The only tryptophan of the phycobilisome degradation protein NblA, from Cyanophyceae, sits on a helical surface among leucines, arginines, a tyrosine and a glutamate. This mixture of nonpolar and charged side chains is the site for the nanobody examined here. All structures and binding outcomes described below come from computation, not from measurement.

The target sequence is: MKGCLVNSKILRQLWSVVEQTQTSTLVGLSDPDLVNQLLRQLESIQALSSEEMNSVNAYLFSRTQLIRDLACARSA

The starting nanobody is: QLQLVESGGGLVQAGGSLRLSCTASGSTIGMGWFRQGPGKEREFVAYIIWGSGNPYYADSVKGRFTISRDNAKNTLYLQMNSLKSEDTAVYYCAAEDDYNPPPEVWGKGTRVTVSS

Residues are numbered sequentially along each chain, not by an antibody scheme. Each mutant is made from, and compared with, the best design so far, called the reference, which at first is the starting nanobody.

## Mutant 1: positions 56 and 102

Isoleucine in place of Tyr56, with tyrosine in place of Pro102, is predicted to bind far worse. In the reference, Tyr56 hydrogen-bonds to target Glu19 and lies against target Leu70, Ala73 and Arg74, while the backbone of Pro102 bonds to target Arg63. The mutant cannot be placed reliably on the target, and neither mutation can be blamed alone.

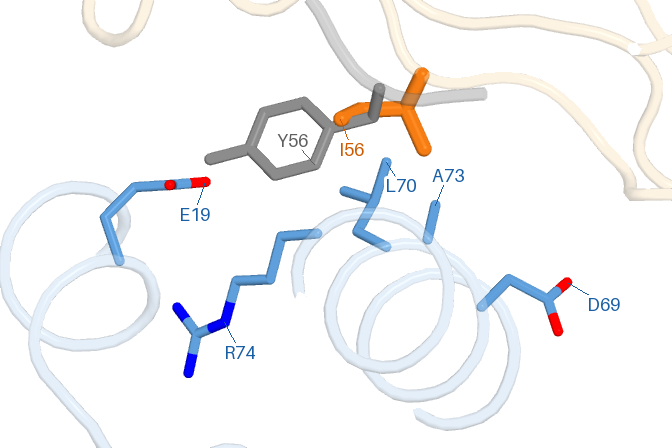
Isoleucine (orange) in place of Tyr56 (gray), with target residues including Glu19, Leu70 and Arg74 in blue. Here and below, any dashes link polar atoms that lie close in one sampled model; a bond that most other predictions lack is treated as absent in the text.

## Mutant 2: position 49

Valine in place of Ile49 leaves predicted binding about the same, and the reference stands. Isoleucine touches target Trp15, Glu19 and Leu70, whereas the shorter valine reaches only Glu19. This position appears to tolerate a small loss of nonpolar bulk.

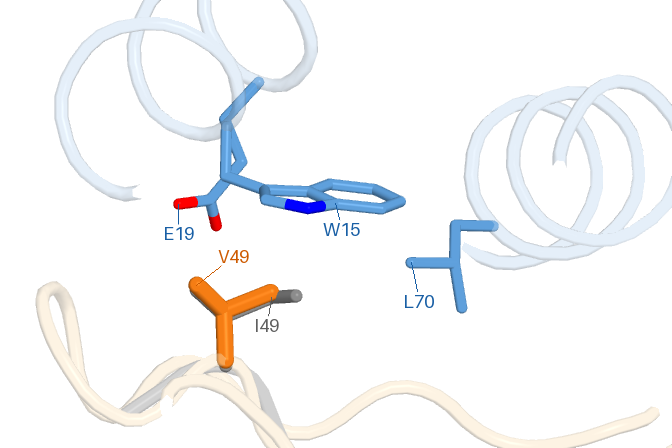
Valine in place of Ile49, with target Trp15, Glu19 and Leu70.

## Mutant 3: positions 47 and 52

Leucine in place of Tyr47 and phenylalanine in place of Ser52 are together strongly disfavored by the calculation. Tyr47 ordinarily covers target Leu66 and Leu70, and Ser52 hydrogen-bonds to target Glu19. Phenylalanine cannot make that bond and leucine offers less surface than tyrosine, but no dependable complex emerges to test either explanation.

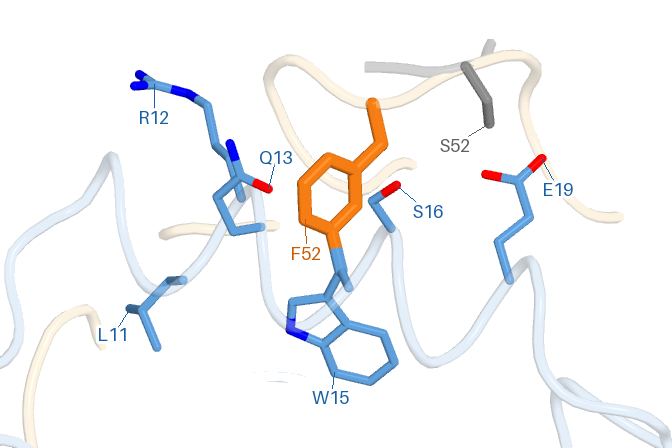
Phenylalanine in place of Ser52, near target Arg12, Trp15, Ser16 and Glu19.

## Mutant 4: positions 96 and 104

With tryptophan in place of Glu96 and histidine in place of Glu104, predicted binding is much worse. Glu96 forms a salt bridge with target Arg63 and a hydrogen bond with target Tyr59, and Glu104 rests against the same arginine. The mutant's position is uncertain, though removing acidic partners from a positive residue is a plausible cost.

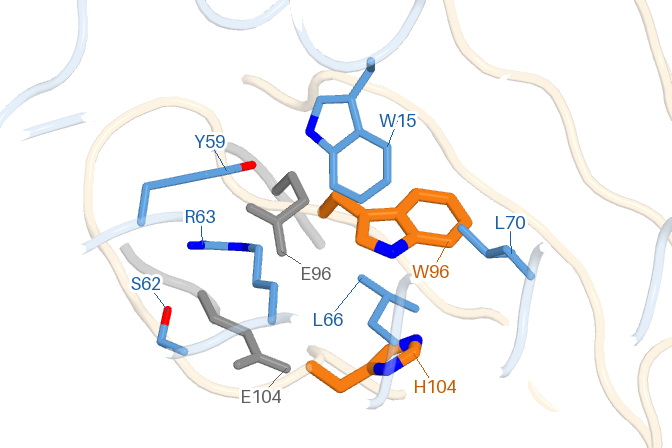
Tryptophan in place of Glu96 and histidine in place of Glu104, near target Tyr59, Arg63 and Leu66.

## Mutant 5: positions 52 and 101

Arginine in place of Ser52, combined with leucine in place of Pro101, is predicted to bind worse. Despite its complementary charge, the arginine only grazes target Ser16 and Glu19 and does not reproduce the serine's hydrogen bond. The leucine, like the proline, makes little contact. Binder Ile49 also loses touch with target Glu19, and binder Pro102 loses its backbone bond to target Arg63.

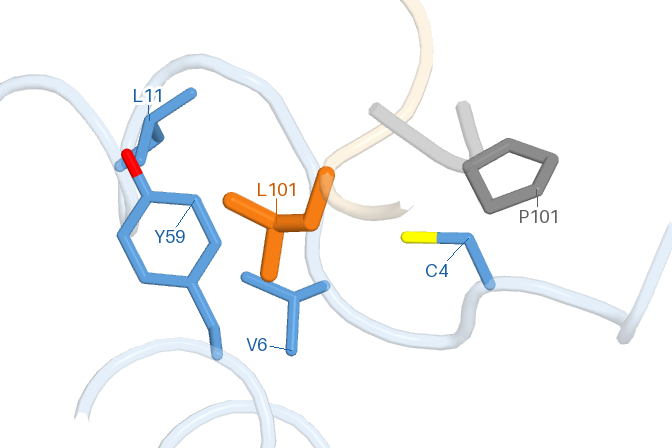
Leucine in place of Pro101, near target Cys4, Leu11 and Tyr59, with the old binder laid onto the new pose.

## Mutant 6: position 56

Methionine in place of Tyr56 is heavily disfavored by the calculation, which finds no convincing arrangement for the complex. Here the loss belongs to a single mutation. Methionine is nonpolar, but probably cannot replace a side chain that both spreads a ring over target Leu70, Ala73 and Arg74 and offers a hydroxyl to target Glu19.

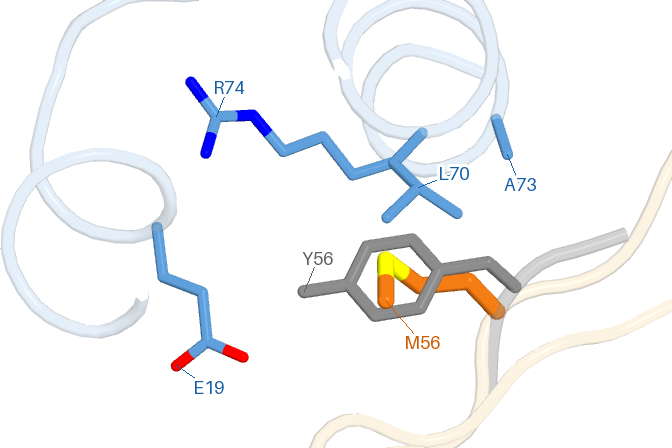
Methionine in place of Tyr56, with target Glu19, Leu70, Ala73 and Arg74.

## Mutant 7: positions 96 and 103

A mutant carrying lysine in place of Glu96 and glycine in place of Pro103 is predicted to bind far worse. Lysine reverses the charge that pairs with target Arg63, which Pro103 only brushes. Repulsion is a likely cause, although glycine may also loosen the loop, and the modelled complex is too uncertain to decide.

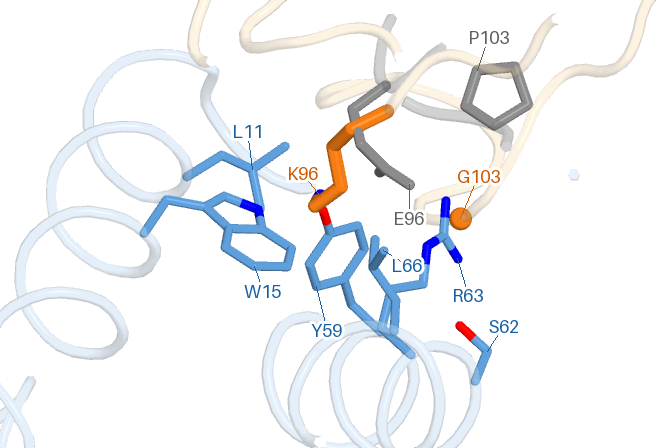
Lysine in place of Glu96 and glycine in place of Pro103, laid onto the reference pose near target Tyr59 and Arg63.

## Mutant 8: positions 52 and 97

Histidine in place of Ser52, with isoleucine in place of Asp97, is strongly disfavored by the calculation and yields no trustworthy placement. Asp97 has no persistent target contact, so suspicion falls on the serine's bond to target Glu19. An effect of the isoleucine on loop shape cannot be excluded.

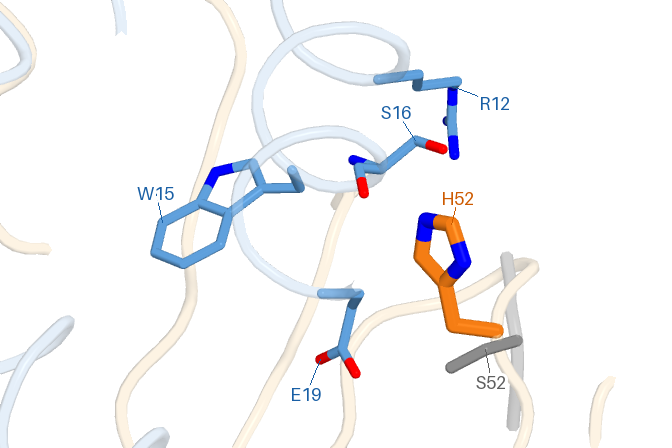
Histidine in place of Ser52, with target Arg12, Trp15, Ser16 and Glu19.

## Mutant 9: positions 49 and 54

When valine in place of Ile49 is joined by glycine in place of Asn54, the nanobody is predicted to bind worse. The hydrogen bonds from binder Asn54 and Ser52 to target Glu19 disappear, and the valine touches only target Trp15, although binder Pro102 gains contact with target Tyr59. Since valine alone is neutral, the glycine is the likelier cause, by itself or in combination.

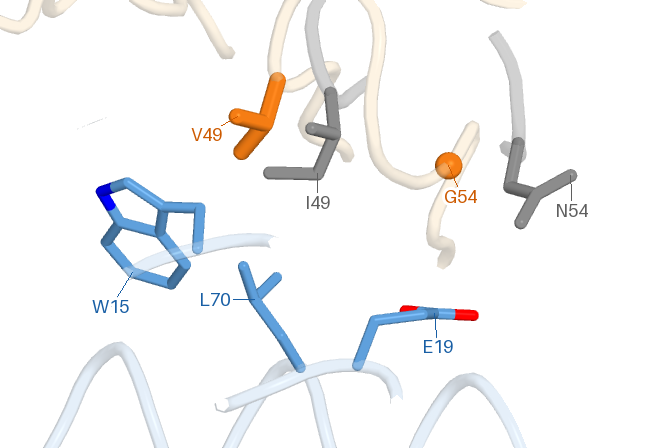
Valine in place of Ile49 and glycine in place of Asn54, with target Trp15, Glu19 and Leu70.

## Mutant 10: position 98

Alanine in place of Asp98 is favored by the calculation, and this mutant becomes the reference. A salt bridge to target Arg12 is given up, and the alanine merely skims target Asn7, Ser8 and Leu11. Nearby, binder Pro101 and Pro102 come to rest on target Tyr59, while Pro102 loses its backbone bond to target Arg63. Better seating of the loop may outweigh the lost polar contacts.

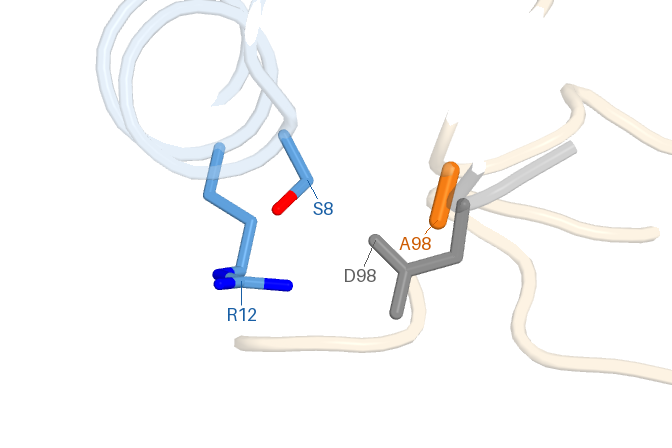
Alanine in place of Asp98, with target Ser8 and Arg12.

## Mutant 11: position 52

Glutamine in place of Ser52 is predicted to bind far worse than the new reference. The serine's hydrogen bond gives way to glancing contacts with target Arg12, Trp15, Ser16 and Glu19. Binder Ile49 and Asn54 also lose their hold on Glu19, and binder Ile29 leaves target Trp15. Glutamine can donate hydrogen bonds, so the difficulty is probably its length.

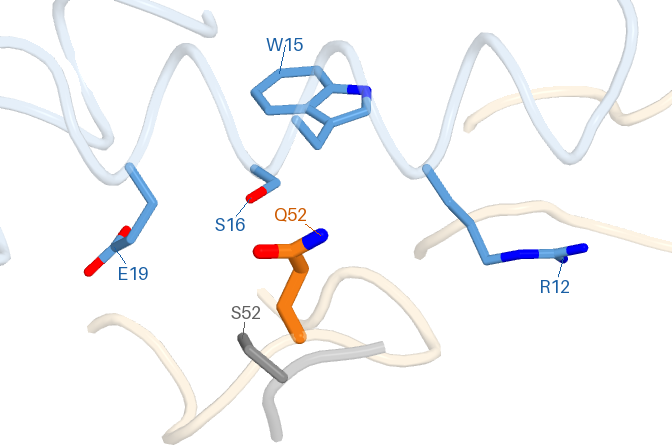
Glutamine in place of Ser52, with target Arg12, Trp15, Ser16 and Glu19.

## Mutant 12: positions 47 and 52

Pairing leucine in place of Tyr47 with lysine in place of Ser52 makes predicted binding much worse, with no well-defined complex. Both the cover over target Leu66 and Leu70 and the bond to target Glu19 are at stake. Their shares cannot be separated, but the result fits a preference for a small residue at position 52.

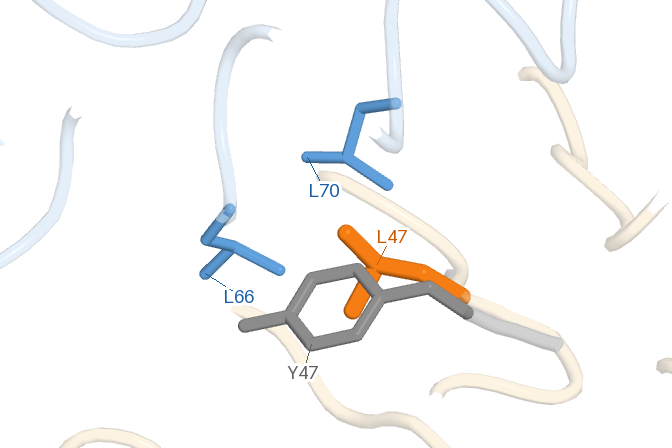
Leucine in place of Tyr47, with target Leu66 and Leu70.

## Mutant 13: positions 56 and 100

Tryptophan in place of Tyr56 and phenylalanine in place of Asn100 are sharply disfavored by the calculation. Tryptophan keeps the tyrosine's packing partners but not its hydrogen bond to target Glu19. Phenylalanine exchanges contact with target Leu5 for target Val6, Leu11, Ser55 and Val56.

The nanobody shifts: its Pro102 regains the backbone bond to target Arg63, but its Asn54 releases Glu19 and its Pro101 leaves target Leu11 and Tyr59. Added nonpolar surface apparently does not compensate.

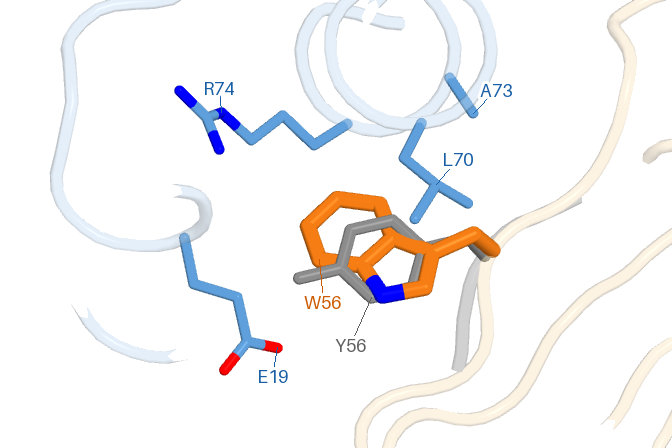
Tryptophan in place of Tyr56, with target Glu19, Leu70, Ala73 and Arg74.

## Mutant 14: position 54

With aspartate in place of Asn54, the nanobody is predicted to bind far worse. The hydrogen bond to target Glu19 vanishes, as does the packing of binder Tyr56 against Glu19 and of binder Glu96 against target Tyr59. Aspartate has nearly the shape of asparagine, but it trades a hydrogen-bond donor for a negative charge, which the glutamate probably repels.

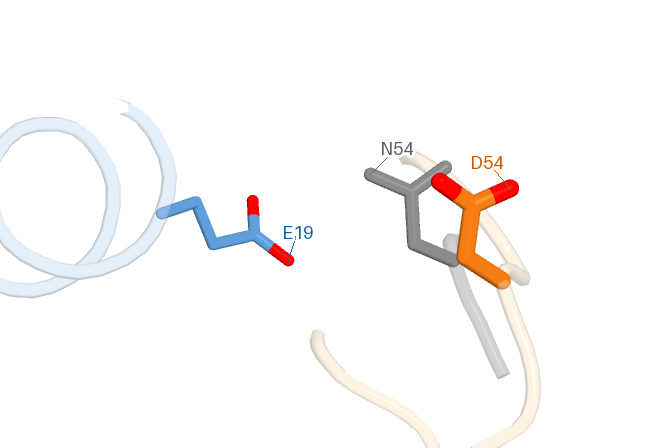
Aspartate in place of Asn54, with target Glu19.

## Mutant 15: positions 47 and 96

Methionine in place of Tyr47, alongside arginine in place of Glu96, is strongly disfavored by the calculation, leaving the binding geometry unresolved. The mutant lacks the ring that covers target Leu66 and Leu70, and it carries a positive charge where target Arg63 had an acidic partner. Either change could account for the loss.

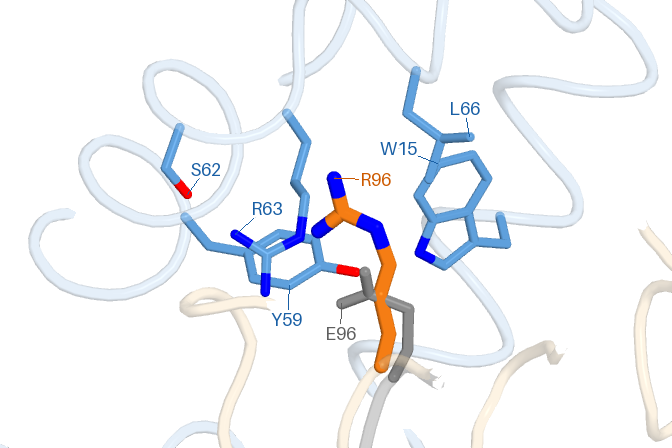
Arginine in place of Glu96, laid onto the reference pose near target Tyr59, Arg63 and Leu66.

## Mutant 16: positions 28 and 51

Valine in place of Thr28, with aspartate in place of Gly51, is predicted to bind better, and both mutations enter the reference. Neither original residue holds a lasting contact with the target. The aspartate now lies against target Arg12 and forms a salt bridge with it, while the valine only brushes that arginine and binder Lys62 loses contact with target Ala76. The salt bridge is the likeliest source of the gain, though neither mutation is tested alone.

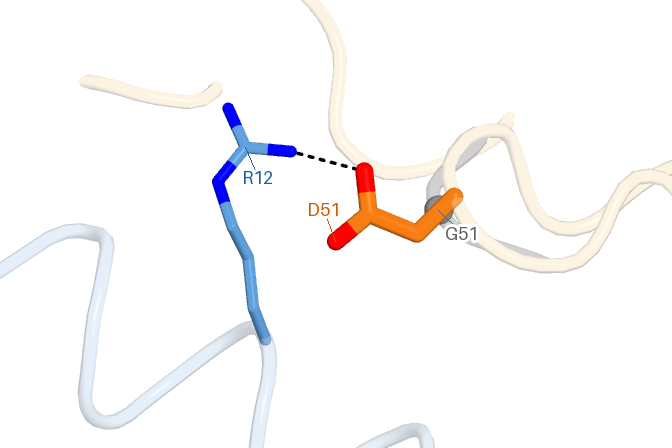
Aspartate in place of Gly51, with target Arg12.

## Mutant 17: positions 99 and 101

Glycine in place of Tyr99 and threonine in place of Pro101 leave predicted binding essentially unchanged, and neither is kept. Position 99 is marginal to the interface before and after. The threonine loses the proline's packing against target Leu11 and Tyr59 and its backbone bond to target Arg63. In possible compensation, binder Val28 gains a backbone bond to target Arg12 and binder Pro103 meets Tyr59.

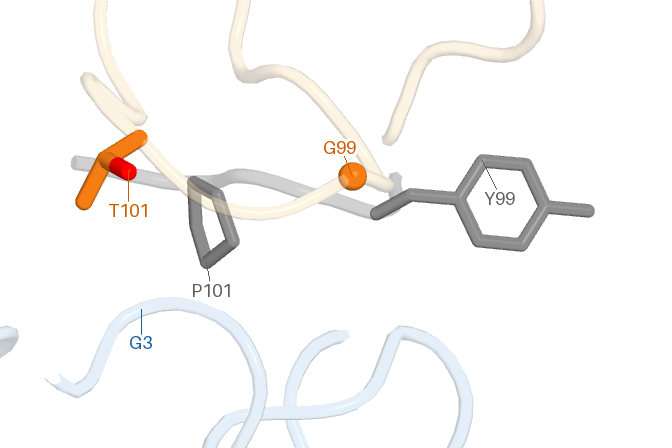
Threonine in place of Pro101 and glycine in place of Tyr99, near target Gly3, with the old binder laid onto the new pose.

## Mutant 18: position 99

On its own, glycine in place of Tyr99 is neither favored nor disfavored by the calculation, so the reference stands. The tyrosine scarcely reaches target Ser8 and the glycine has no stable contact, which suggests that this ring contributes little.

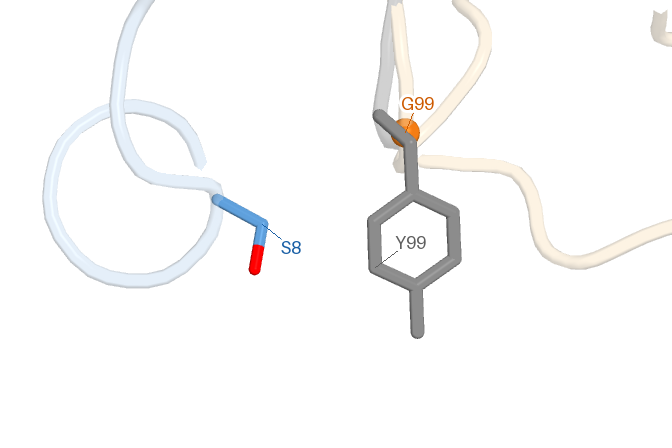
Glycine in place of Tyr99, with target Ser8.

## The resulting design

The best design overall is mutant 16, with valine in place of Thr28, aspartate in place of Gly51 and alanine in place of Asp98. It is predicted to bind far better than the starting nanobody, and its interface is modelled with moderate confidence.

Its sequence is: QLQLVESGGGLVQAGGSLRLSCTASGSVIGMGWFRQGPGKEREFVAYIIWDSGNPYYADSVKGRFTISRDNAKNTLYLQMNSLKSEDTAVYYCAAEDAYNPPPEVWGKGTRVTVSS

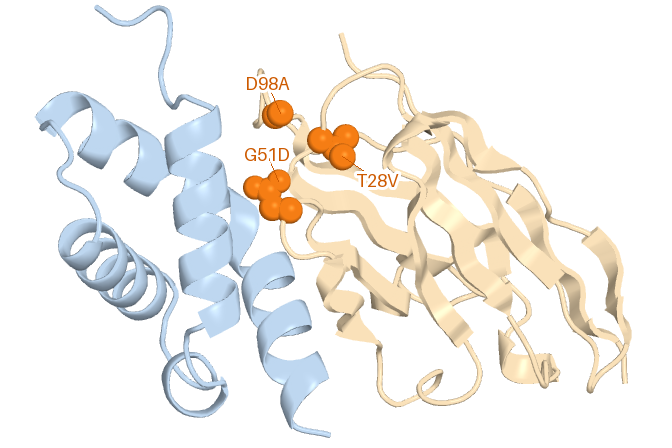
The final complex, with the target pale blue, the binder pale orange and the side chains that differ from the start as orange spheres.

The predictions favor a binder that surrounds target Glu19 with neutral hydrogen-bond donors of particular sizes: a small serine at 52, an asparagine at 54 and a tyrosine at 56. Single mutations support each preference. Beside them, binder Ile29, Phe44, Tyr47 and Ile49 cover the nonpolar surface around target Trp15 and Leu70. Valine is tolerated at 49, whereas Tyr47 is replaced only in disfavored pairs, and positions 29 and 44 are untested.

Acidic residues appear to be favored at binder positions 51 and 96, facing target Arg12 and Arg63, although this evidence comes from paired mutations. A salt bridge is not automatically useful, since alanine is preferred to aspartate at 98, and the neighboring positions 99 and 101 tolerate some change. On these predictions, the changes to avoid are a larger side chain at 52, a negative charge or a missing donor at 54, replacement of the tyrosine at 56 and, probably, a basic or bulky residue at 96.